Student: The target is a STAS/SEC14 domain-containing protein from Cytophagales. Its site mixes exposed hydrophobic side chains with arginines and aspartates, so a binder has to cover greasy patches while accommodating the charges beside them. We start from an 80-residue minibinder.

Target: MAIVYRTSYLLLHHDPTGATIETEWQGFVNSEQLRASLLEVLRLARQYRIKGYIANNVLLRTIRPADQDWINEVWFPEFAKLGVQRLAVVVSQDGLNRMGVDNIMQRATPHLPFDTQHFADAQAARQWAAVASTGRTQLA

Starting binder: QRRSQRGFDDFFRRMRRSDPRDPRRAIEYLRDILRDIDELLRLGEEDIDEEFREWLRDIERRVRELLRRLERIERRERRQ

Predicted structure:
């Protein structure tokens, strides 16, 4: 696992073995920062041919309503084209964040061609999202 | 009005209808939200624009109203 993008508010991890990217957020992230970071996720997920994505929101504070709408209306349509098979959300400690992310996911989930799941624990989320490492092909 | 705003409106509507016998966890949760809002409102215009400040103030107002209701419930249950 390697850090492939770093700011004061985001560590972006790539696990080639699991074919995953994880966004590990921290603090309040303004619109410009959030949108630029999420666009970078699209670019890197395409480059690395990611099969799993982990949104680690444990330390992420609230997301602005306008950015929630942007995520549903602009980001998710592009994300859904990437061939990702699992999207894990690690639940934030921040109550306003949890309400906003629940709204985002409720709007998005009926339209996504892949599985989503919420986790309290980041390690469980990472294990679940690592489709390439789970031996899923052998179990079928 | 934004689609995300409707989600928050729905949350507060449901909370206003609830009448919990022990509201203490909800009170603590709502007080934590007020502290978080206060911290956000101290940020400068480069981080928080006027639209977001107005949204935060609206959420703050709604949270304070819920708190007043839940605190009345708590006082009533304690007397019994």
């Amino acid at each position: 696992m390697a850090i492939v993008y770093r700011t004061s508010y985001l560590l972006l991890h790539h696990d080639p073995t699991g074919a995953t990217i994880e966004t590990e957020w921290q603090g309040f992230v303004n619109s410009e920062q959030l949108r630029a970071s999420l666009l970078e996720v699209l670019r890197l997920a395409r480059q690395y041919r990611i099969k799993g994505y982990i949104a680690n929101n444990v330390l992420l504070r609230t997301i602005r309503p306008a950015d929630q709408d942007w995520i549903n209306e602009v980001w998710f349509p592009e994300f859904a084209k990437l061939g990702v098979q699992r999207l894990a959300v690690v639940v934030s400690q921040d109550g306003l964040n949890r309400m906003g992310v629940d709204n985002i996911m409720q709007r998005a989930t009926p339209h996504l061609p892949f599985d989503t799941q919420h986790f309290a624990d980041a390690q469980a989320a990472r294990q679940w999202a690592a489709v390439a490492s789970t031996g899923r092909t052998q179990l079928a | 009005q934004r689609r995300s705003q409707r989600g928050f409106d729905d949350f507060f509507r449901r909370m206003r209808r609830s009448d919990p016998r022990d509201p203490r966890r909800a009170i603590e949760y709502l007080r934590d939200i007020l502290r978080d809002i206060d911290e956000l409102l101290r940020l400068g215009e480069e981080d928080i624009d006027e639209e977001f400040r107005e949204w935060l103030r609206d959420i703050e107002r709604r949270v304070r109203e819920l708190l007043r209701r839940l605190e009345r419930i708590e006082r009533r249950e304690r007397r019994q």

Tutor: The structures and the binding outcomes drawn from them are all computed, not measured. Each variant is made from the best design so far, the working design, and compared with it.

Student: Can the binder's S4L variant out-bind the starting design?

Tutor: No, it is predicted to fall short. Loop residue S4 hydrogen-bonds to target D69 and the backbone of target P65. Leucine has no hydroxyl, a plausible cost, though the variant cannot be placed reliably on the target.

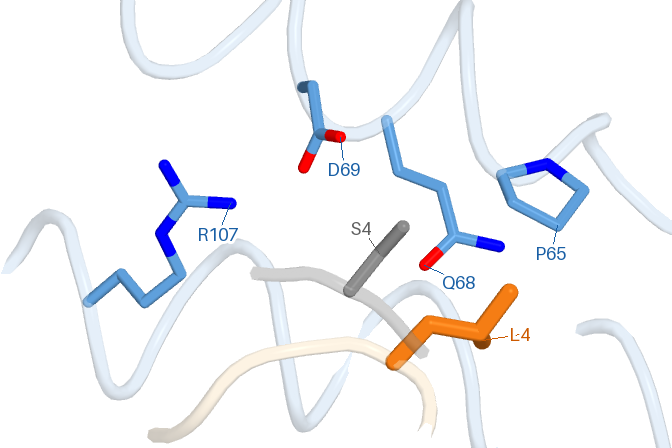
S4L is laid onto the earlier pose near target P65, Q68 and D69, with the old side chain gray, the new one orange and target residues blue. Here and below, any dashes link polar atoms that lie close in one sampled model; the description keeps to bonds found in a majority of the models.

Student: Does E39Y+L40Q+D49W reduce binding?

Tutor: Yes, predicted binding drops sharply. Binder E39 and D49 form salt bridges with target R61 and R64 respectively, while L40 rests against target F28 and T62. Both acids and a hydrophobic side chain go at once, and no dependable pose remains, so the blame cannot be divided.

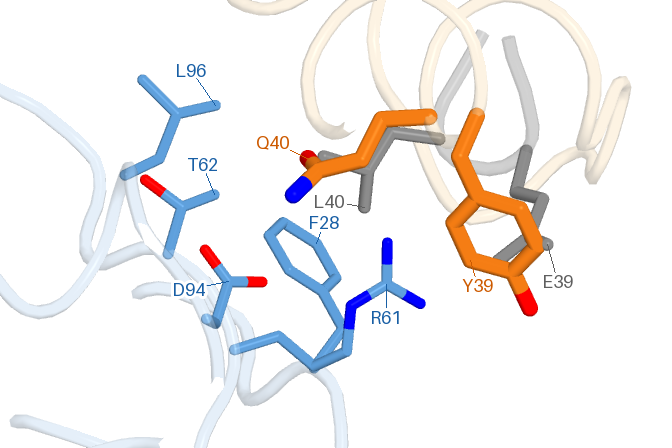
L40Q and E39Y are shown with target F28, R61 and T62.

Student: Is G7H something I'd regret ordering?

Tutor: Probably; modelled binding gets worse. G7, in the binder's first helix, only grazes target N103. Histidine reaches target D102 and N103 and hydrogen-bonds to the M99 backbone, while binder S4 gains a hydrogen bond to N103. These added contacts don't explain the decline.

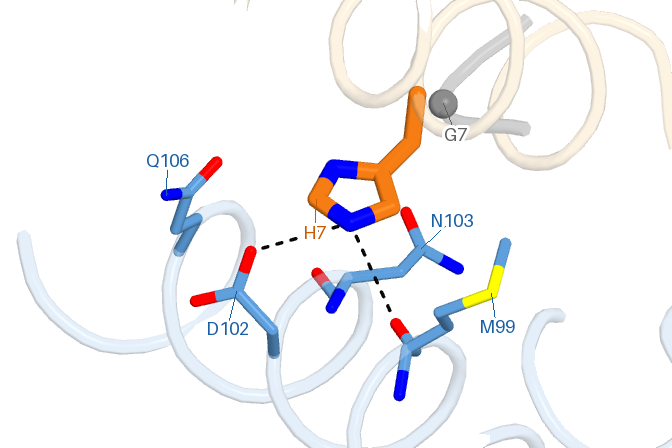
G7H is shown with target M99, D102 and N103.

Student: Is R2K likely to harm binding?

Tutor: Yes, it is predicted to be harmful. Binder R2, in the opening loop, lies against target A66. Lysine keeps the charge, so arginine's shape may matter, but the variant's pose is too uncertain to tell.

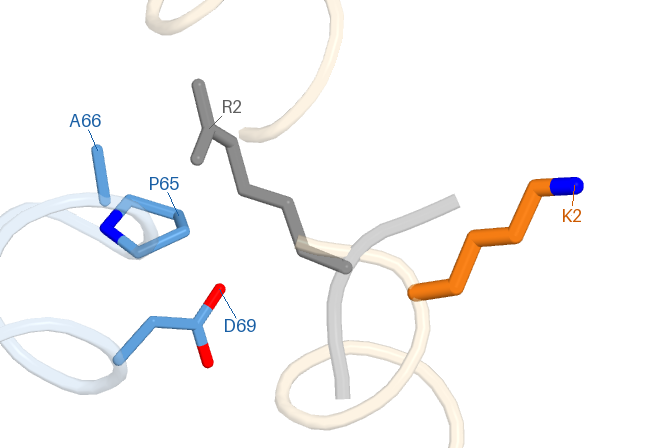
R2K is shown with target P65, A66 and D69.

Student: Would R2N+F11L strengthen the binder's grip?

Tutor: No, the predicted grip weakens. Besides changing the residue next to target A66, this removes the first-helix ring that touches target M99. Aromatic rings pair well with methionine, but no clear pose emerges, and either mutation could be responsible.

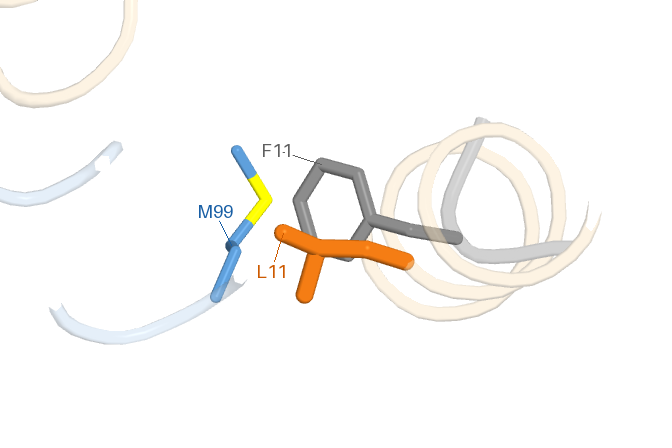
F11L is laid onto the earlier pose beside target M99.

Student: Can R3E+D36W+D49Y out-bind the working design?

Tutor: No, it falls far short in the prediction. Binder R3 sits near the like-charged target R107, so reversing its charge looks reasonable. However, binder D36 and D49 give up the acids that pair with target R61 and R64. That may outweigh any benefit, though there is no reliable pose to check.

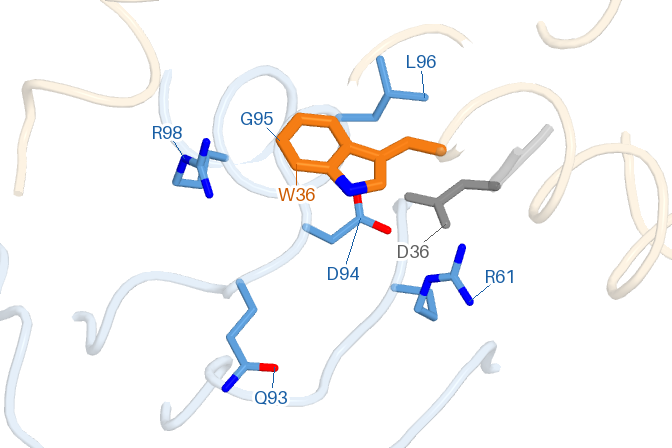
D36W is shown with target R61, D94, G95 and L96.

Student: Does E39D+L40E+E46S reduce binding?

Tutor: Yes, it reduces computed binding, and the pose becomes uncertain. Binder E46 has no lasting target contact, while E39D shortens the acid paired with target R61. L40E puts a charge where leucine meets target F28 and T62. Burying a carboxylate is costly, which makes it a suspect.

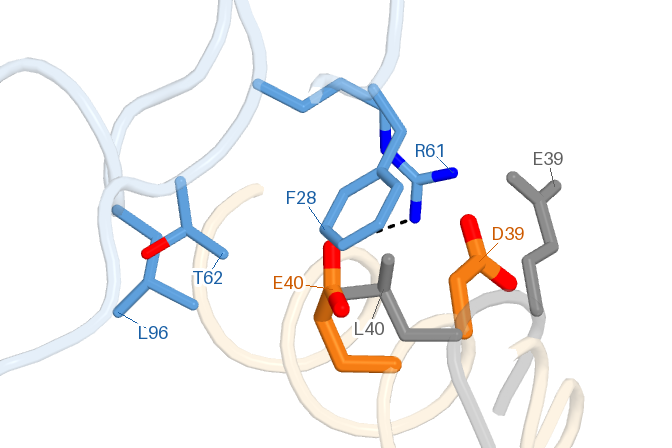
L40E and E39D are shown with target F28, R61 and T62.

Student: Would I regret ordering F52L?

Tutor: Probably; binding is expected to worsen. From the binder's third helix, F52 spans target F28, R64 and P65. Leucine keeps only R64, and binder S4 loses a hydrogen bond to target D69. A smaller hydrophobic side chain apparently cannot cover the same surface.

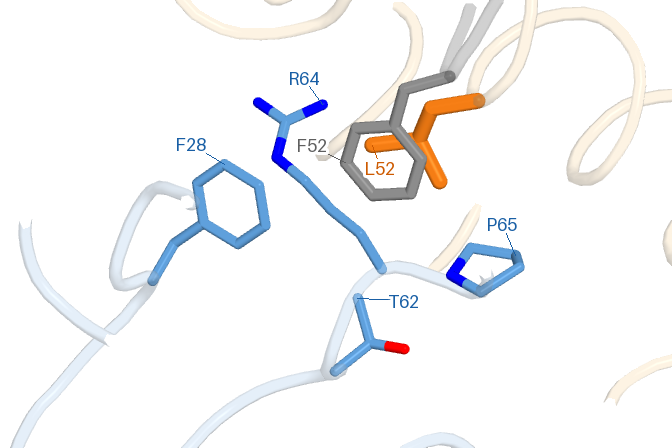
F52L is shown with target F28, R64 and P65.

Student: Is S4E likely to be harmful?

Tutor: Yes, the prediction says so. Glutamate still touches target P65, but it loses serine's hydrogen bonds and brings a negative charge near target D69. Binder R3 no longer sits close to the positive target R107, which seems too little compensation.

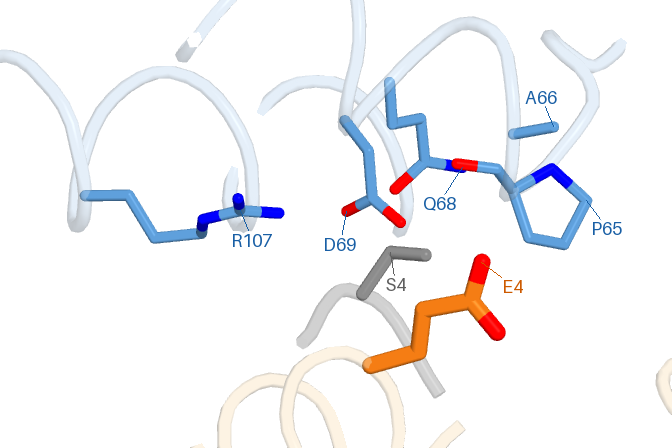
S4E is shown with target P65, D69 and R107.

Student: Would R25E+Y29R strengthen the grip?

Tutor: Yes, it strengthens predicted binding and becomes the working design. The contacts don't explain why. In the binder's second helix, position 25 has no persistent target contact before or after. Y29 touches target G95 and R98 and hydrogen-bonds to the G95 backbone, whereas R29 merely sits near the like charge of R98. Neither mutation can take the credit alone.

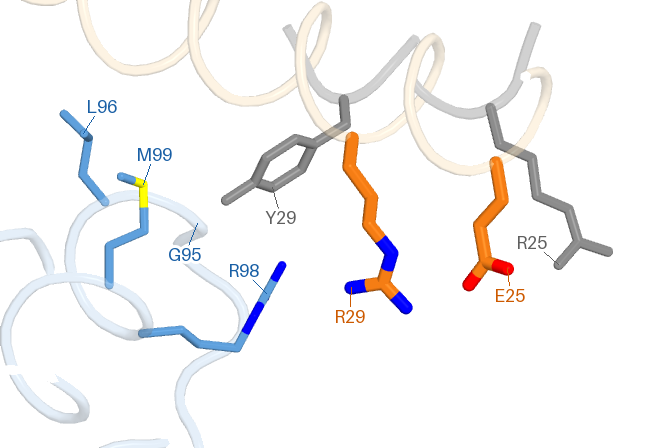
Y29R and R25E are shown with target G95, L96, R98 and M99.

Student: Can S4L+D36G+D49T out-bind this new working design?

Tutor: No, it is predicted to fall far short, with no trustworthy pose. It removes the binder's S4 hydroxyl near target D69 and the D49 salt bridge to target R64. Glycine may also loosen the helix where the backbone of binder D36 hydrogen-bonds to target R61.

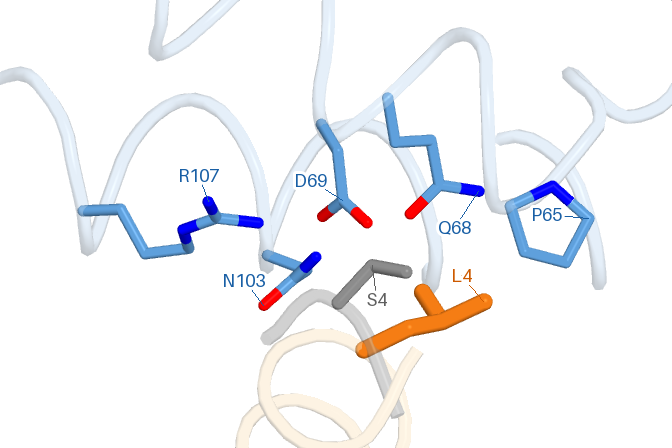
S4L is shown with target P65, Q68 and D69.

Student: Does F11M+D36W reduce binding?

Tutor: Yes, modelled binding falls greatly. Binder F11 loses its ring beside target M99, and a bulky tryptophan replaces the small acid near target R61 and D94. Crowding there is plausible, but the variant has no settled pose to confirm it.

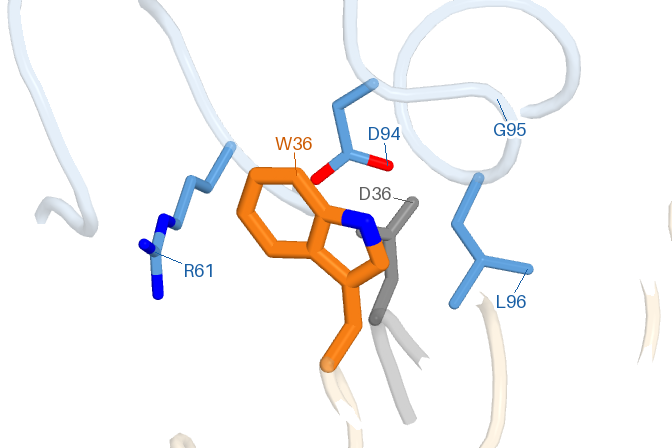
D36W is shown with target R61, D94, G95 and L96.

Student: Is E51V an order I'd regret?

Tutor: Probably; predicted binding gets much worse. E51, in the binder's third helix, only brushes target R64, and valine makes no lasting contact. Losing an acid near that arginine, or valine's poor fit in helices, might contribute, but the contacts don't account for so large a drop.

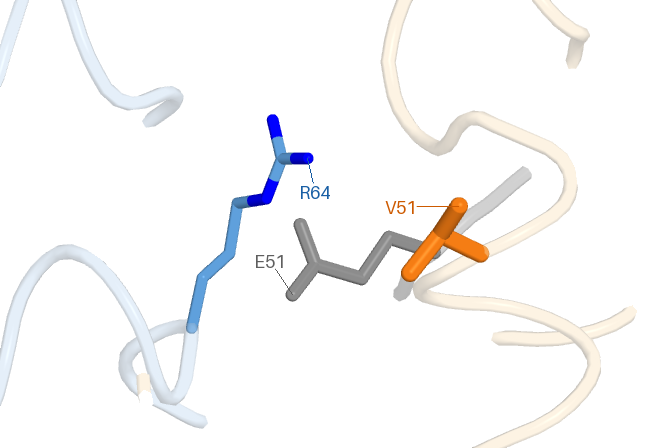
E51V is shown with target R64.

Student: Is E39D+D47V+F52V likely to harm binding?

Tutor: Yes, the expected harm is large. Binder V47 gains packing against target F28, but position 52 and binder L43 both lose theirs. V52 also lets go of target P65, and D39 hardly reaches target R61. The result echoes F52L, although F52V is not isolated here.

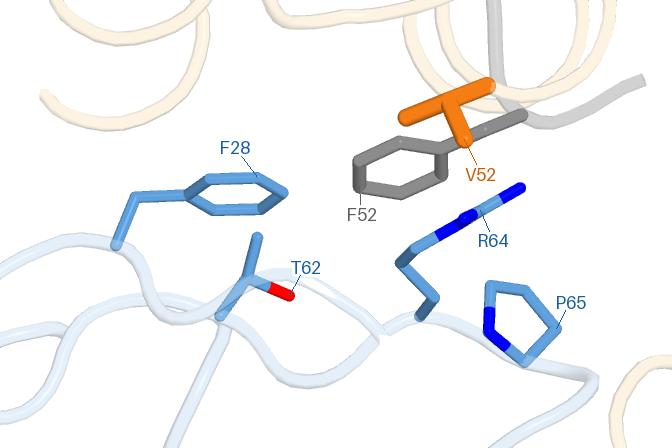
F52V is shown with target F28, R64 and P65.

Student: Would F8Q+E39D+L40T tighten the grip?

Tutor: Yes, the computed grip tightens, and all three mutations join the working design. Binder T40 keeps leucine's contacts with target F28 and T62 and adds a hydrogen bond to T62. D39 keeps the salt bridge with target R61 and also nestles against it. Q8 largely gives up the contacts of F8 with target M99 and G100.

Elsewhere, binder I33 gains contact with target M99 and binder D36 with target L96 and the G95 backbone, while S4 loses part of its network. Threonine seems suited to a partly polar patch, but the gain belongs to the whole set.

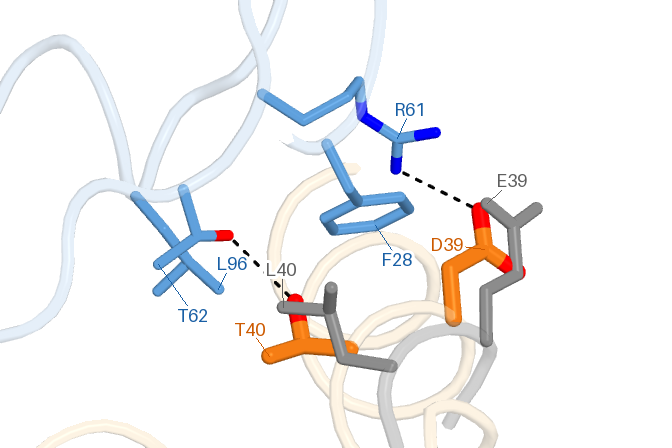
L40T and E39D are shown with target F28, R61 and T62.

Student: Can I33V out-bind that design?

Tutor: Yes, it is predicted to, so it is carried forward. Both side chains lean on target M99 from the binder's second helix. The smaller valine may fit more comfortably, but the unchanged contact offers no explanation.

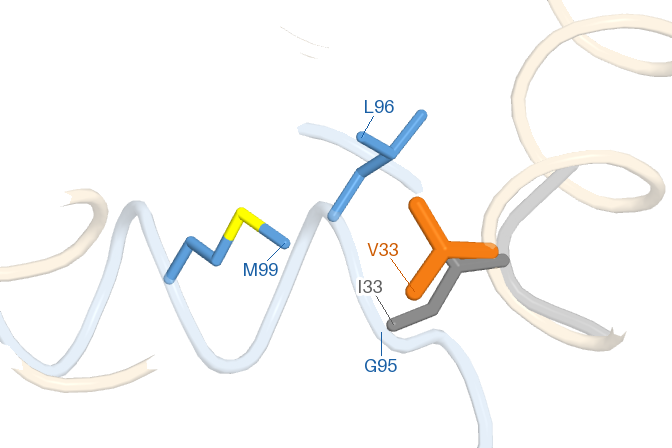
I33V is shown with target G95, L96 and M99.

Student: Does D39E+F52I+L56I reduce binding?

Tutor: Yes, predicted binding drops steeply. In the working design, F52 covers target T62, R64 and P65, and isoleucine retains only R64. Binder positions 39 and 36 both lose their salt bridges to target R61, while position 56 stays on target L96. A new hydrogen bond from binder T40 to R61 and a salt bridge from binder D49 to R64 apparently cannot compensate.

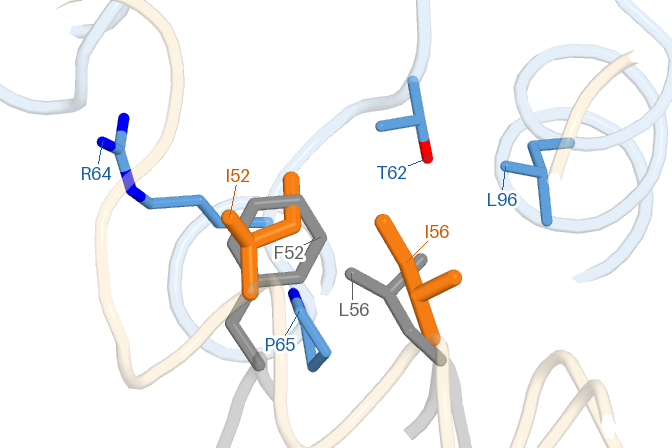
F52I and L56I are shown with target T62, R64, P65 and L96.

Student: Would I regret ordering G44I+F52D?

Tutor: Probably; computed binding is far worse, and the binder shifts on the target. In the loop, I44 reaches target F28 where glycine has no stable contact, but D52 only skims target R64. Binder R6 and D10 lose hold of target Q106, and binder D36 loses its salt bridge with target R61.

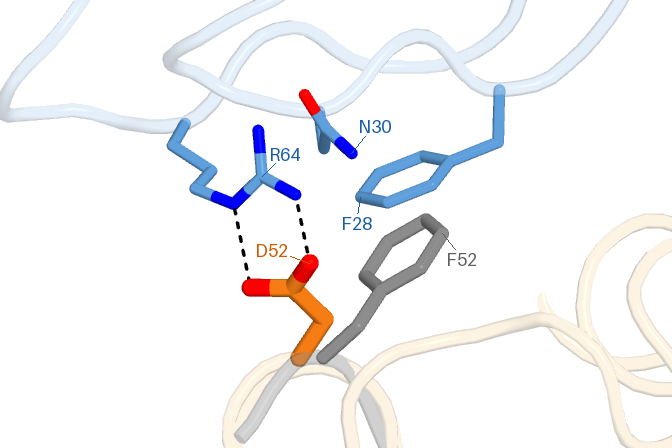
F52D is shown with target F28, N30 and R64, with the old binder laid onto the new pose.

Student: Is F52D alone likely to be harmful?

Tutor: Yes, it is predicted to be very harmful, leaving no convincing pose. So this mutation suffices for a large loss without G44I. A short, charged side chain presumably cannot replace a ring lying across target T62, R64 and P65, even with an arginine there to attract it.

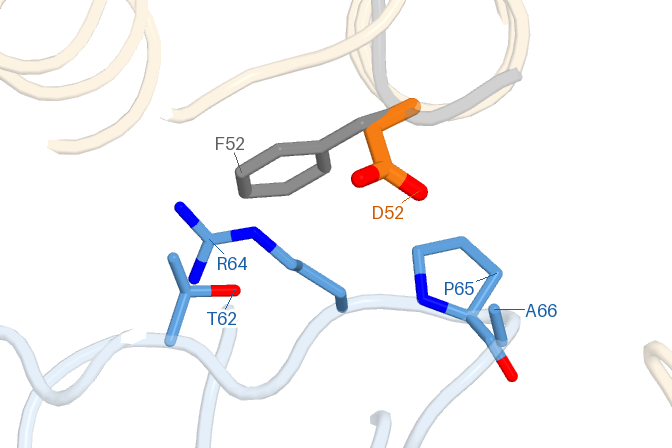
F52D is laid onto the earlier pose near target T62, R64 and P65.

Student: Which design comes out best overall?

Tutor: The one carrying F8Q+R25E+Y29R+I33V+E39D+L40T. It is predicted to bind far better than the start, with a confidently modelled interface.

Its sequence is: QRRSQRGQDDFFRRMRRSDPRDPREAIERLRDVLRDIDDTLRLGEEDIDEEFREWLRDIERRVRELLRRLERIERRERRQ

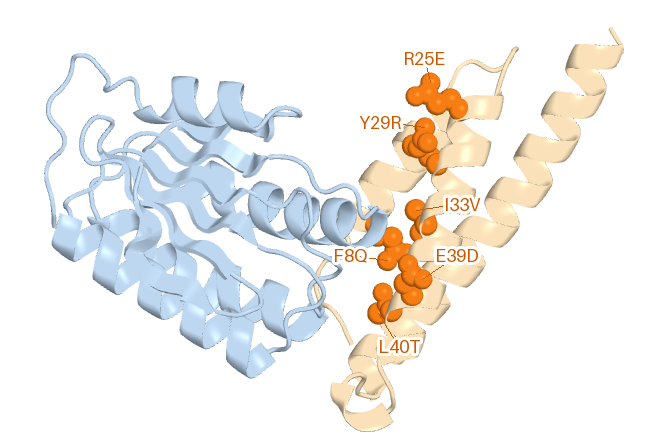
The whole final complex shows the target in pale blue and the binder in pale orange, with side chains that differ from the start as orange spheres.

Student: So what does this target want from a binder?

Tutor: The predictions favor hydrophobic coverage bordered by well-placed polar groups. The clearest preference is phenylalanine at binder position 52, over target T62, R64 and P65, since every variant replacing it fares worse. In the final model, binder F11, V33 and I59 cover target M99, binder I37, W55, L56 and I59 surround target L96, and binder T40 and L43 meet target F28.

At the edges, binder D36 and D39 pair with target R61, binder R14 pairs with target D102, and binder D10 hydrogen-bonds to target Q106. Valine is favored over isoleucine at 33, whereas Q8, E25, R29, D39 and T40 are supported only in their combinations.

The predictions argue against shrinking or charging binder position 52, and against leucine or glutamate at 4, lysine at 2, histidine at 7 and valine at 51. Combinations that strip the acids from 36 or 49 also fare badly, so the favored design keeps its acids near the target's arginines and its ring at 52.